# Minibinder design against an SRPBCC family protein

The target is an SRPBCC family protein from Actinomycetes.

Target sequence: MTSQHATRFLDASPAQVRHALLDPLALRDWNPAFKHVDGPARAATGVPYALTVIGGLTGTWQYTRIEEGEIDCTWQVPGFQETGTWRLRPHLHGTLVTHEFTHQGPLARALAKAYRGVAELRLDRLTARAAHVGLLADAAV

Starting minibinder: SKKKKMKELNEKFKELGKTKNPEFAAEILEEIYEIQYELYEDDLEETFGDFIVYSWAYLYSNGISEEDAGEVLDEVLN

The predicted pose of the binder on its target:
Amino acid sequence: MTSQHATRFLDASPAQVRHALLDPLALRDWNPAFKHVDGPARAATGVPYALTVIGGLTGTWQYTRIEEGEIDCTWQVPGFQETGTWRLRPHLHGTLVTHEFTHQGPLARALAKAYRGVAELRLDRLTARAAHVGLLADAAV
Amino acid sequence: SKKKKMKELNEKFKELGKTKNPEFAAEILEEIYEIQYELYEDDLEETFGDFIVYSWAYLYSNGISEEDAGEVLDEVLN
Repeated sequence: MTSQHATRFLDASPAQVRHALLDPLALRDWNPAFKHVDGPARAATGVPYALTVIGGLTGTWQYTRIEEGEIDCTWQVPGFQETGTWRLRPHLHGTLVTHEFTHQGPLARALAKAYRGVAELRLDRLTARAAHVGLLADAAV
Repeated sequence: SKKKKMKELNEKFKELGKTKNPEFAAEILEEIYEIQYELYEDDLEETFGDFIVYSWAYLYSNGISEEDAGEVLDEVLN
């Protein structure tokens, strides 16, 4: 079992950040491990999504908690399970985001060094994704 | 030559796909890793995680248990 966490101020509203995190079909656009995520467009707890990652491994993704300031997810493929949390707090004109995750399994153990810095990388990509969501939200409803 | 090394690499993957013995799989993977190092030395950092995932997928698809596949990777990487 290994774990990481990172915290960062994002210059995006809590609504923009939350919207980016609650878009499961776009996960492949900012999570480099994911090749395909298939299922309903709207995020809901307990709904499993079909997941394909690099190497042709298949598994499932799902949200396990969706609250205003906290979004929890889990996903797994054979030999690898991740449990992750995103915490959002309004701060100034943006959002203070904390991301934590843990890994379990023999594949996860082998990947421990390759995952160093991934919490920070995910925050980098979430920042860019939240800005993109803001543009899309202006065009929708 | 690179062409000769690529043929050797392909033959080692073929051997890997035929074995369910974890000790033989570990030996074959060590040879694969060395051949890849000779072919792609400058790109090793970028490909290290990918090598791990692809090796795992090969072992798993060949019916090697998760526990045994984990031990194979531990031996090859340490």

Every structure and binding outcome here is a computational prediction, and none has been measured.

## 1. K18E/A26S

In the starting design, binder K18 (helix 1) and A26 (helix 2) make no stable target contact. Predicted affinity decreases, and the mutant cannot be placed reliably on the target. No direct contact explains this, though the charge reversal or the added hydroxyl may unsettle the binder's fold.

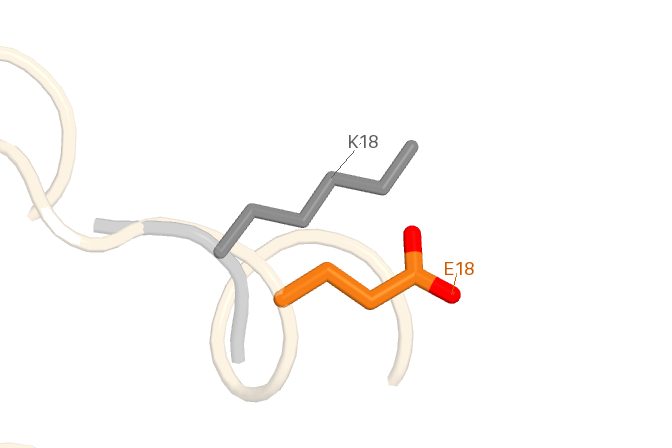
K18E overlaid on the earlier pose, with the old side chain gray and the new one orange; target residues, blue in close-ups, are too distant to appear. These views use one predicted model apiece and draw its polar contacts as dashes; the description keeps to bonds found in a majority of the models.

## 2. N62A

Binder N62, in helix 3, has no lasting contact with the target. The substitution is predicted to be beneficial, and the mutant becomes the current lead. A62 makes no contact either. Alanine favors helices more than asparagine does, so it may steady the helix that carries most of the interface.

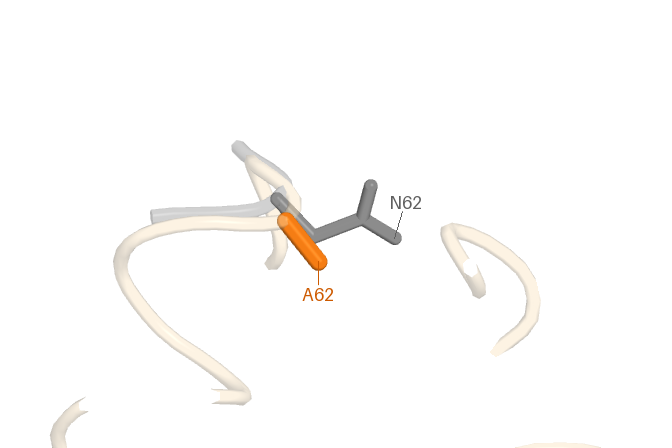
N62A, with no target residue near enough to show.

## 3. G49Q/V53S/E66K

In helix 3, binder G49 grazes target L111 and A114, while V53 packs against target I54 and L111. Binder E66, in helix 4, lightly touches target P78, G79 and P106.

Predicted affinity decreases sharply, and no reliable pose emerges. Putting a polar serine against two aliphatic side chains is a plausible cause, but the added bulk at 49 and the charge reversal at 66 could also contribute.

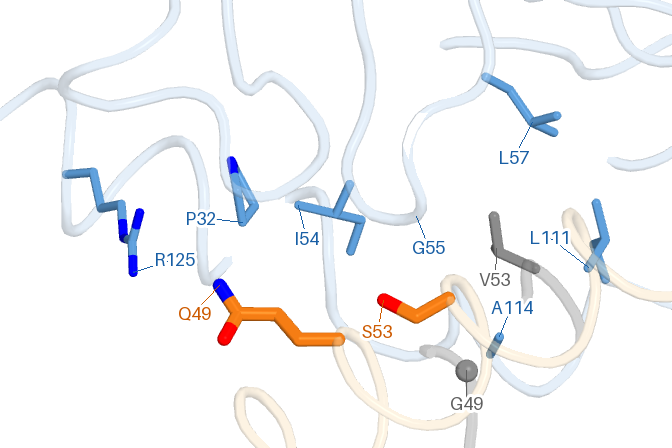
V53S and G49Q near target I54, L57, L111 and A114.

## 4. Y54R/W56R/E66A

Binder Y54 rests on target G55. Binder W56 lies against target L57, P78, G79, P106 and L107 and hydrogen-bonds to the P78 backbone, while E66 skims the edge of that patch.

The combination is predicted to be strongly deleterious, leaving the binding mode uncertain. Arginine probably suits the nonpolar site around position 56 poorly, although its effect cannot be separated from the other substitutions.

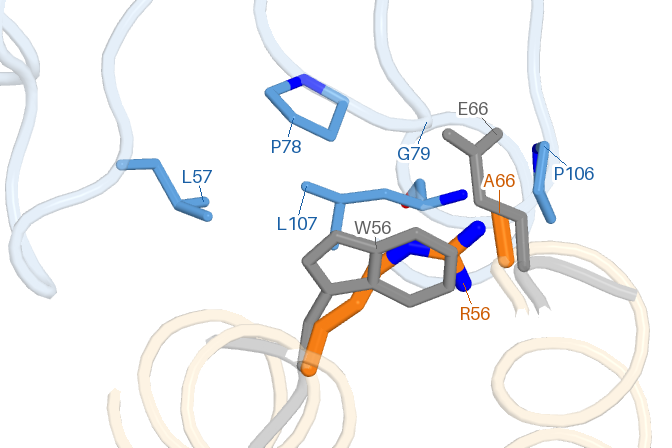
W56R and E66A overlaid on the earlier pose, beside target L57, P78, G79, P106 and L107.

## 5. Y54E/W56F

Binder Y54 again starts on target G55, and W56 on the patch around target P78 and L107. Predicted affinity increases, and this mutant takes over as the current lead.

E54 only brushes target G55. F56 keeps target P78, G79 and L107 but lacks tryptophan's hydrogen bond. Binder E66 now packs against target P78 and G79 and hydrogen-bonds to the G79 backbone. The smaller ring may preserve nonpolar packing while letting E66 move in, though neither substitution is tested alone.

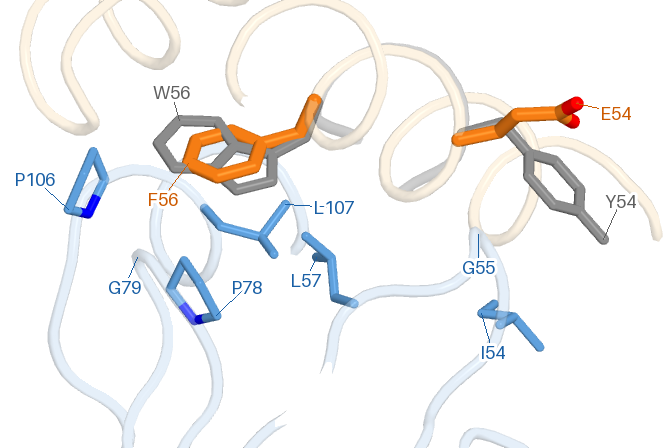
W56F and Y54E with target G55, L57, P78, G79 and L107.

## 6. F51L/V53M/A57G

All three positions are in binder helix 3. F51 has no stable target contact, V53 sits against target I54 and L111, and A57 against target L57. The set is predicted to be beneficial and is carried forward.

M53 retains valine's partners and also reaches target V53 and L107. L51 stays out of contact, and G57 only grazes target G55 and L57. Binder F56 gains target L57, and binder N78 forms a hydrogen bond to the target A110 backbone. Flexible methionine plausibly fills the hydrophobic site better, but the gain belongs to the group.

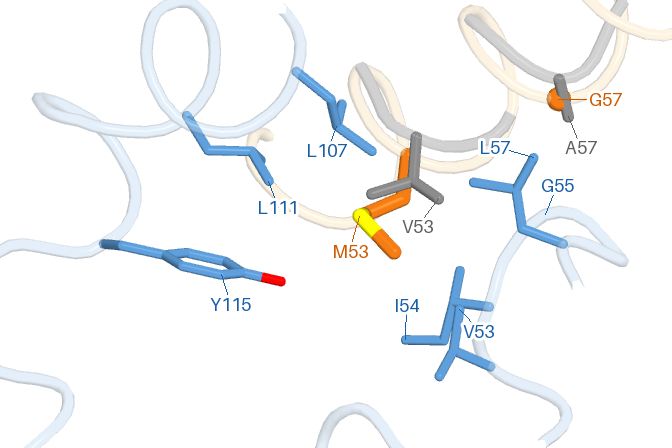
V53M and A57G among target V53, I54, G55, L57, L107 and L111.

## 7. L39A/G57A/Y58R

Binder L39 (helix 2) and Y58 (helix 3) make no stable target contact, and G57 lightly touches target G55 and L57. Predicted affinity decreases, so the current lead stays.

A57 packs against both of those target residues, while A39 and R58 remain out of contact. Binder F56 loses target L57, and the binder N78 hydrogen bond disappears. Replacing leucine and tyrosine may disturb the binder's own packing, so the loss cannot be assigned to alanine at 57.

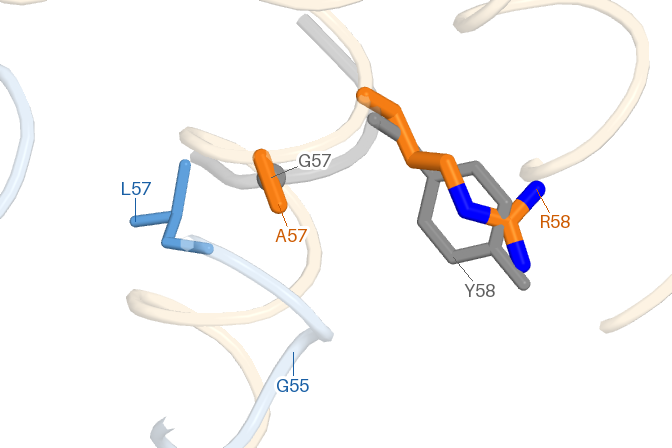
G57A and Y58R with target G55 and L57.

## 8. E54D/Y60R/E67Q

In the current lead, binder E54 lies against target I54, and Y60 against target L57 and P78. Binder E67, in helix 4, grazes target P106 and R109. A large decrease in predicted affinity follows.

D54 just brushes target G55, R60 has no stable contact, and Q67 only skims target P106. The mutant gives up both aromatic packing and a negative charge near target R109, and either could matter.

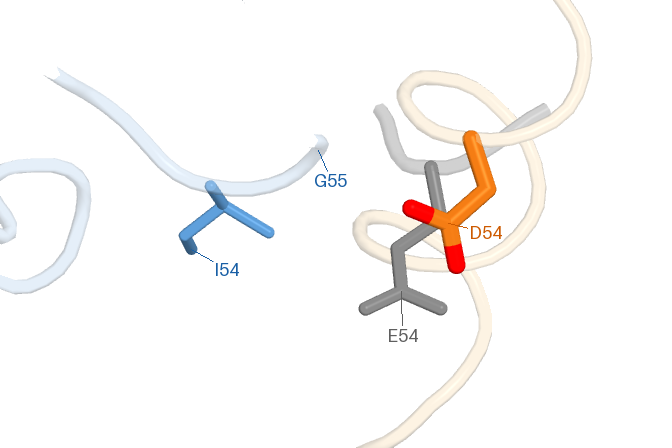
E54D beside target I54 and G55.

## 9. E54D

This mutant changes only binder E54, which packs against target I54. Alone, the substitution is predicted to be deleterious, though less so than mutant 8, suggesting that Y60R, E67Q or both added to that loss.

D54 hydrogen-bonds to the target G55 backbone but no longer packs on target I54. Binder M53 loses target L107, and the binder N78 hydrogen bond goes too. Aspartate is shorter and less helix-friendly than glutamate, and its new bond apparently does not make up for the lost packing.

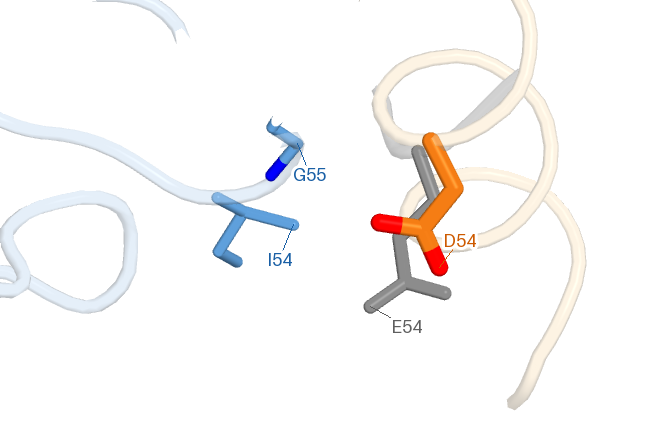
E54D on its own, next to target I54 and G55.

## 10. D50E

Binder D50, in helix 3, makes glancing contact with target I54. Predicted affinity decreases with the longer side chain. E50 touches target I54 just as lightly, but binder M53 loses target L107 and binder N78 loses its hydrogen bond. The extra methylene may subtly reseat the helix without gaining anything in return.

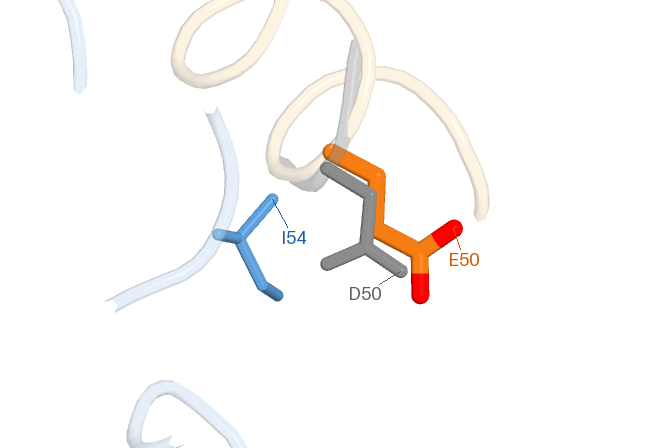
D50E next to target I54.

## 11. K4E/T19V

Neither binder K4 (helix 1) nor T19 (in a loop) has a lasting target contact. The pair is predicted to be neutral and is not kept. E4 and V19 also stay clear of the target, which probably explains the tolerance.

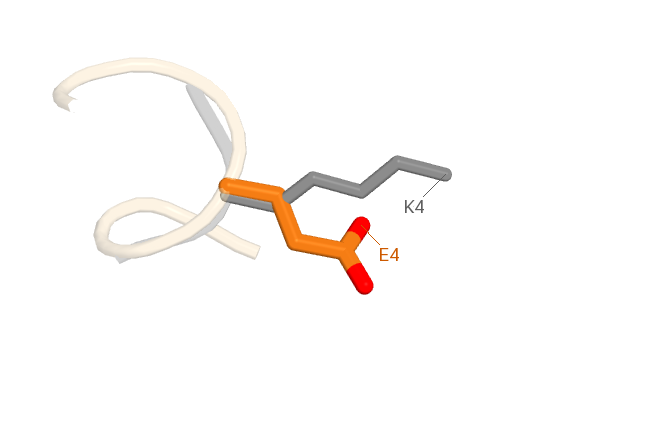
K4E, with no target residue in range.

## 12. M6E

Binder M6, in helix 1, makes no stable contact with the target. Predicted affinity is essentially unchanged, and the current lead stands. E6 makes no contact either. The bond from binder N78 to target A110 disappears, suggesting that it contributes little by itself.

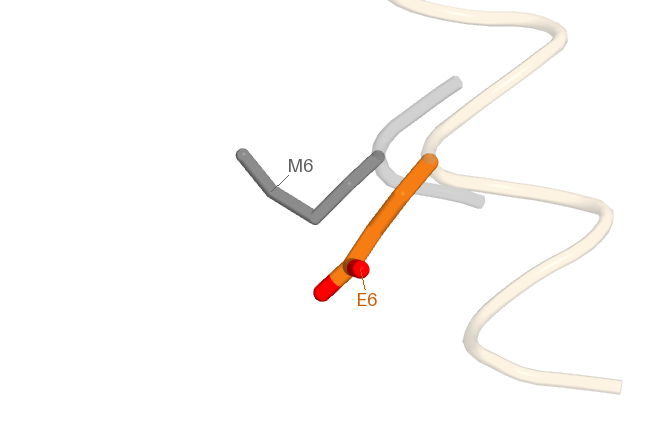
M6E, too far from the target for any of its residues to appear.

## 13. G49A/M53F/E71F

Binder G49 grazes target L111, A114 and Y115, and M53 packs against target V53, I54, L107 and L111. Binder E71, in helix 4, brushes target R109. Together the substitutions are predicted to be deleterious.

A49 packs against target Y115, and F53 adds target A33 and Y115 to methionine's partners. F71 makes no stable contact, and the binder N78 bond is lost. The added contacts do not explain the result. The rigid ring at 53 may fit awkwardly, or removing a negative charge near target R109 may be costly.

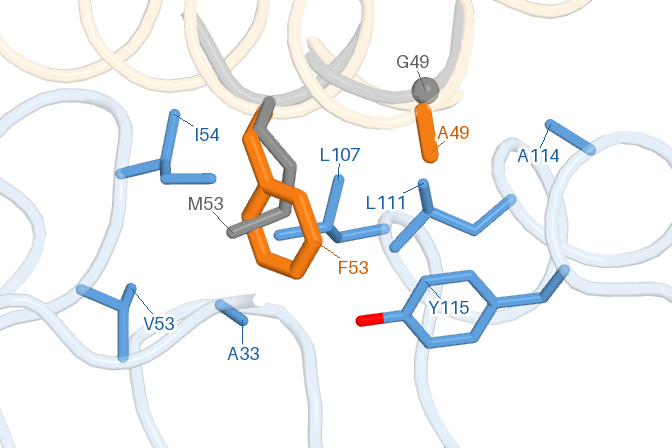
M53F and G49A among target A33, V53, I54, L107, L111 and Y115.

## 14. L44I/F48R/G57A

In binder helix 3, L44 has no stable target contact, F48 skims target A114, and G57 skims target G55 and L57. Predicted affinity increases, making this the current lead.

I44 and R48 keep their predecessors' contact patterns, while A57 packs against target G55 and L57. Binder E54 gains packing on target G55, and binder L73 loses target A110. Alanine may fill a small gap and stiffen the helix. However, G57A is also part of mutant 7, so the accompanying substitutions evidently matter.

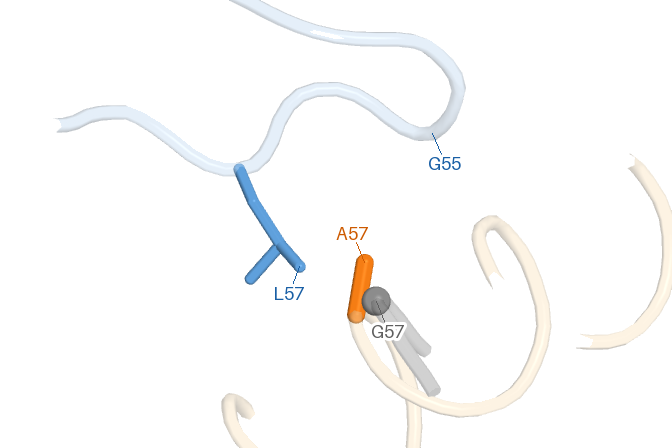
G57A against target G55 and L57.

## 15. I28V/Y40F/M53N

Binder I28 and Y40, both in helix 2, have no lasting target contact. Binder M53 sits among target V53, I54, L107 and L111. The mutant is predicted to be strongly deleterious.

V28 and F40 remain out of contact, and N53 keeps only target I54 and L111. The pose shifts, and binder A57 loses target G55. A short polar amide in a hydrophobic site is the likeliest cause, echoing serine in mutant 3, though neither is tested alone.

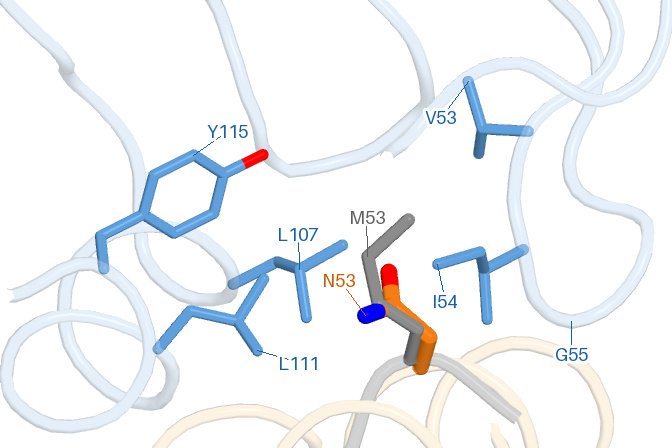
M53N with target V53, I54, G55, L107 and L111.

## 16. E66Y

Binder E66 packs against target P78 and G79 and hydrogen-bonds to the G79 backbone. This single substitution causes a steep decrease in predicted affinity.

Y66 keeps both packing partners and adds target P106, but the hydrogen bond is gone. The site probably needs the carboxylate as an acceptor, and extra aromatic surface does not seem to replace it.

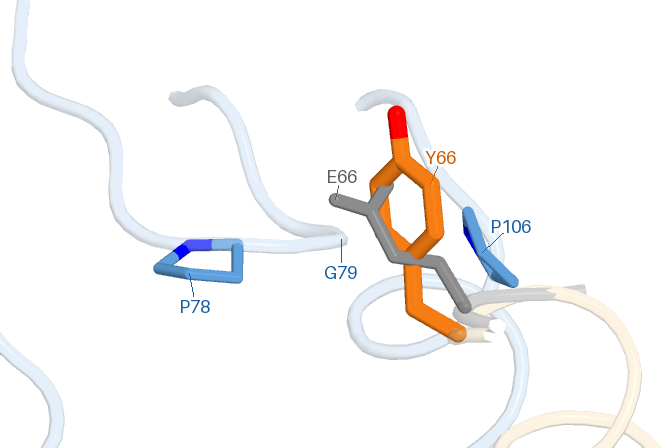
E66Y beside target P78, G79 and P106.

## Final design and target preferences

Mutant 14 is the best design overall, with a confidently modelled interface and predicted affinity far above the start. It carries L44I/F48R/F51L/V53M/Y54E/W56F/N62A, and position 57 is back to its original alanine.

Final sequence: SKKKKMKELNEKFKELGKTKNPEFAAEILEEIYEIQYELYEDDIEETRGDLIMESFAYLYSAGISEEDAGEVLDEVLN

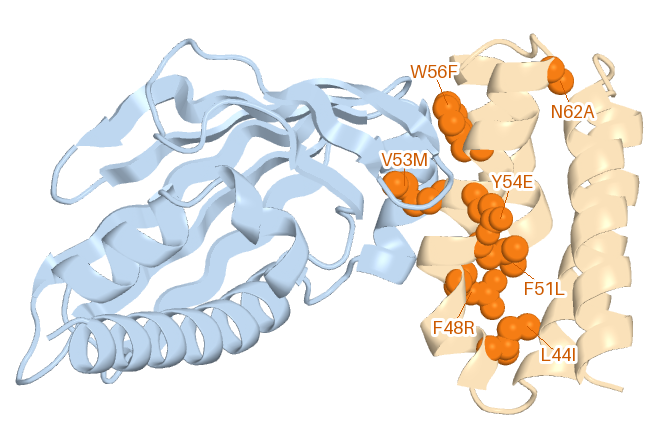
The final complex, with the target pale blue, the binder pale orange and side chains that differ from the start as orange spheres.

The predictions favor a largely nonpolar face on binder helix 3. Methionine at 53 reaches target V53, I54, L107 and L111, with binder I52 alongside on target A110 and L111. Aromatic F56 covers target L57, P78 and L107, and binder Y60 also rests on target P78. Position 57 suits a small residue against target G55 and L57.

Around that face, the predictions favor particular acidic residues: binder D50 by target I54, E54 by target G55, and especially E66 bonded to the target G79 backbone. Binder E67 forms a salt bridge with target R109, while binder D74 and N78 contact target A110. Away from the interface, alanine is preferred to asparagine at binder position 62.

Single substitutions argue against tyrosine at binder position 66 and against swapping aspartate and glutamate at 50 or 54. Combined mutants suggest, less firmly, avoiding short polar residues or phenylalanine at 53 and arginine at 56 or 60.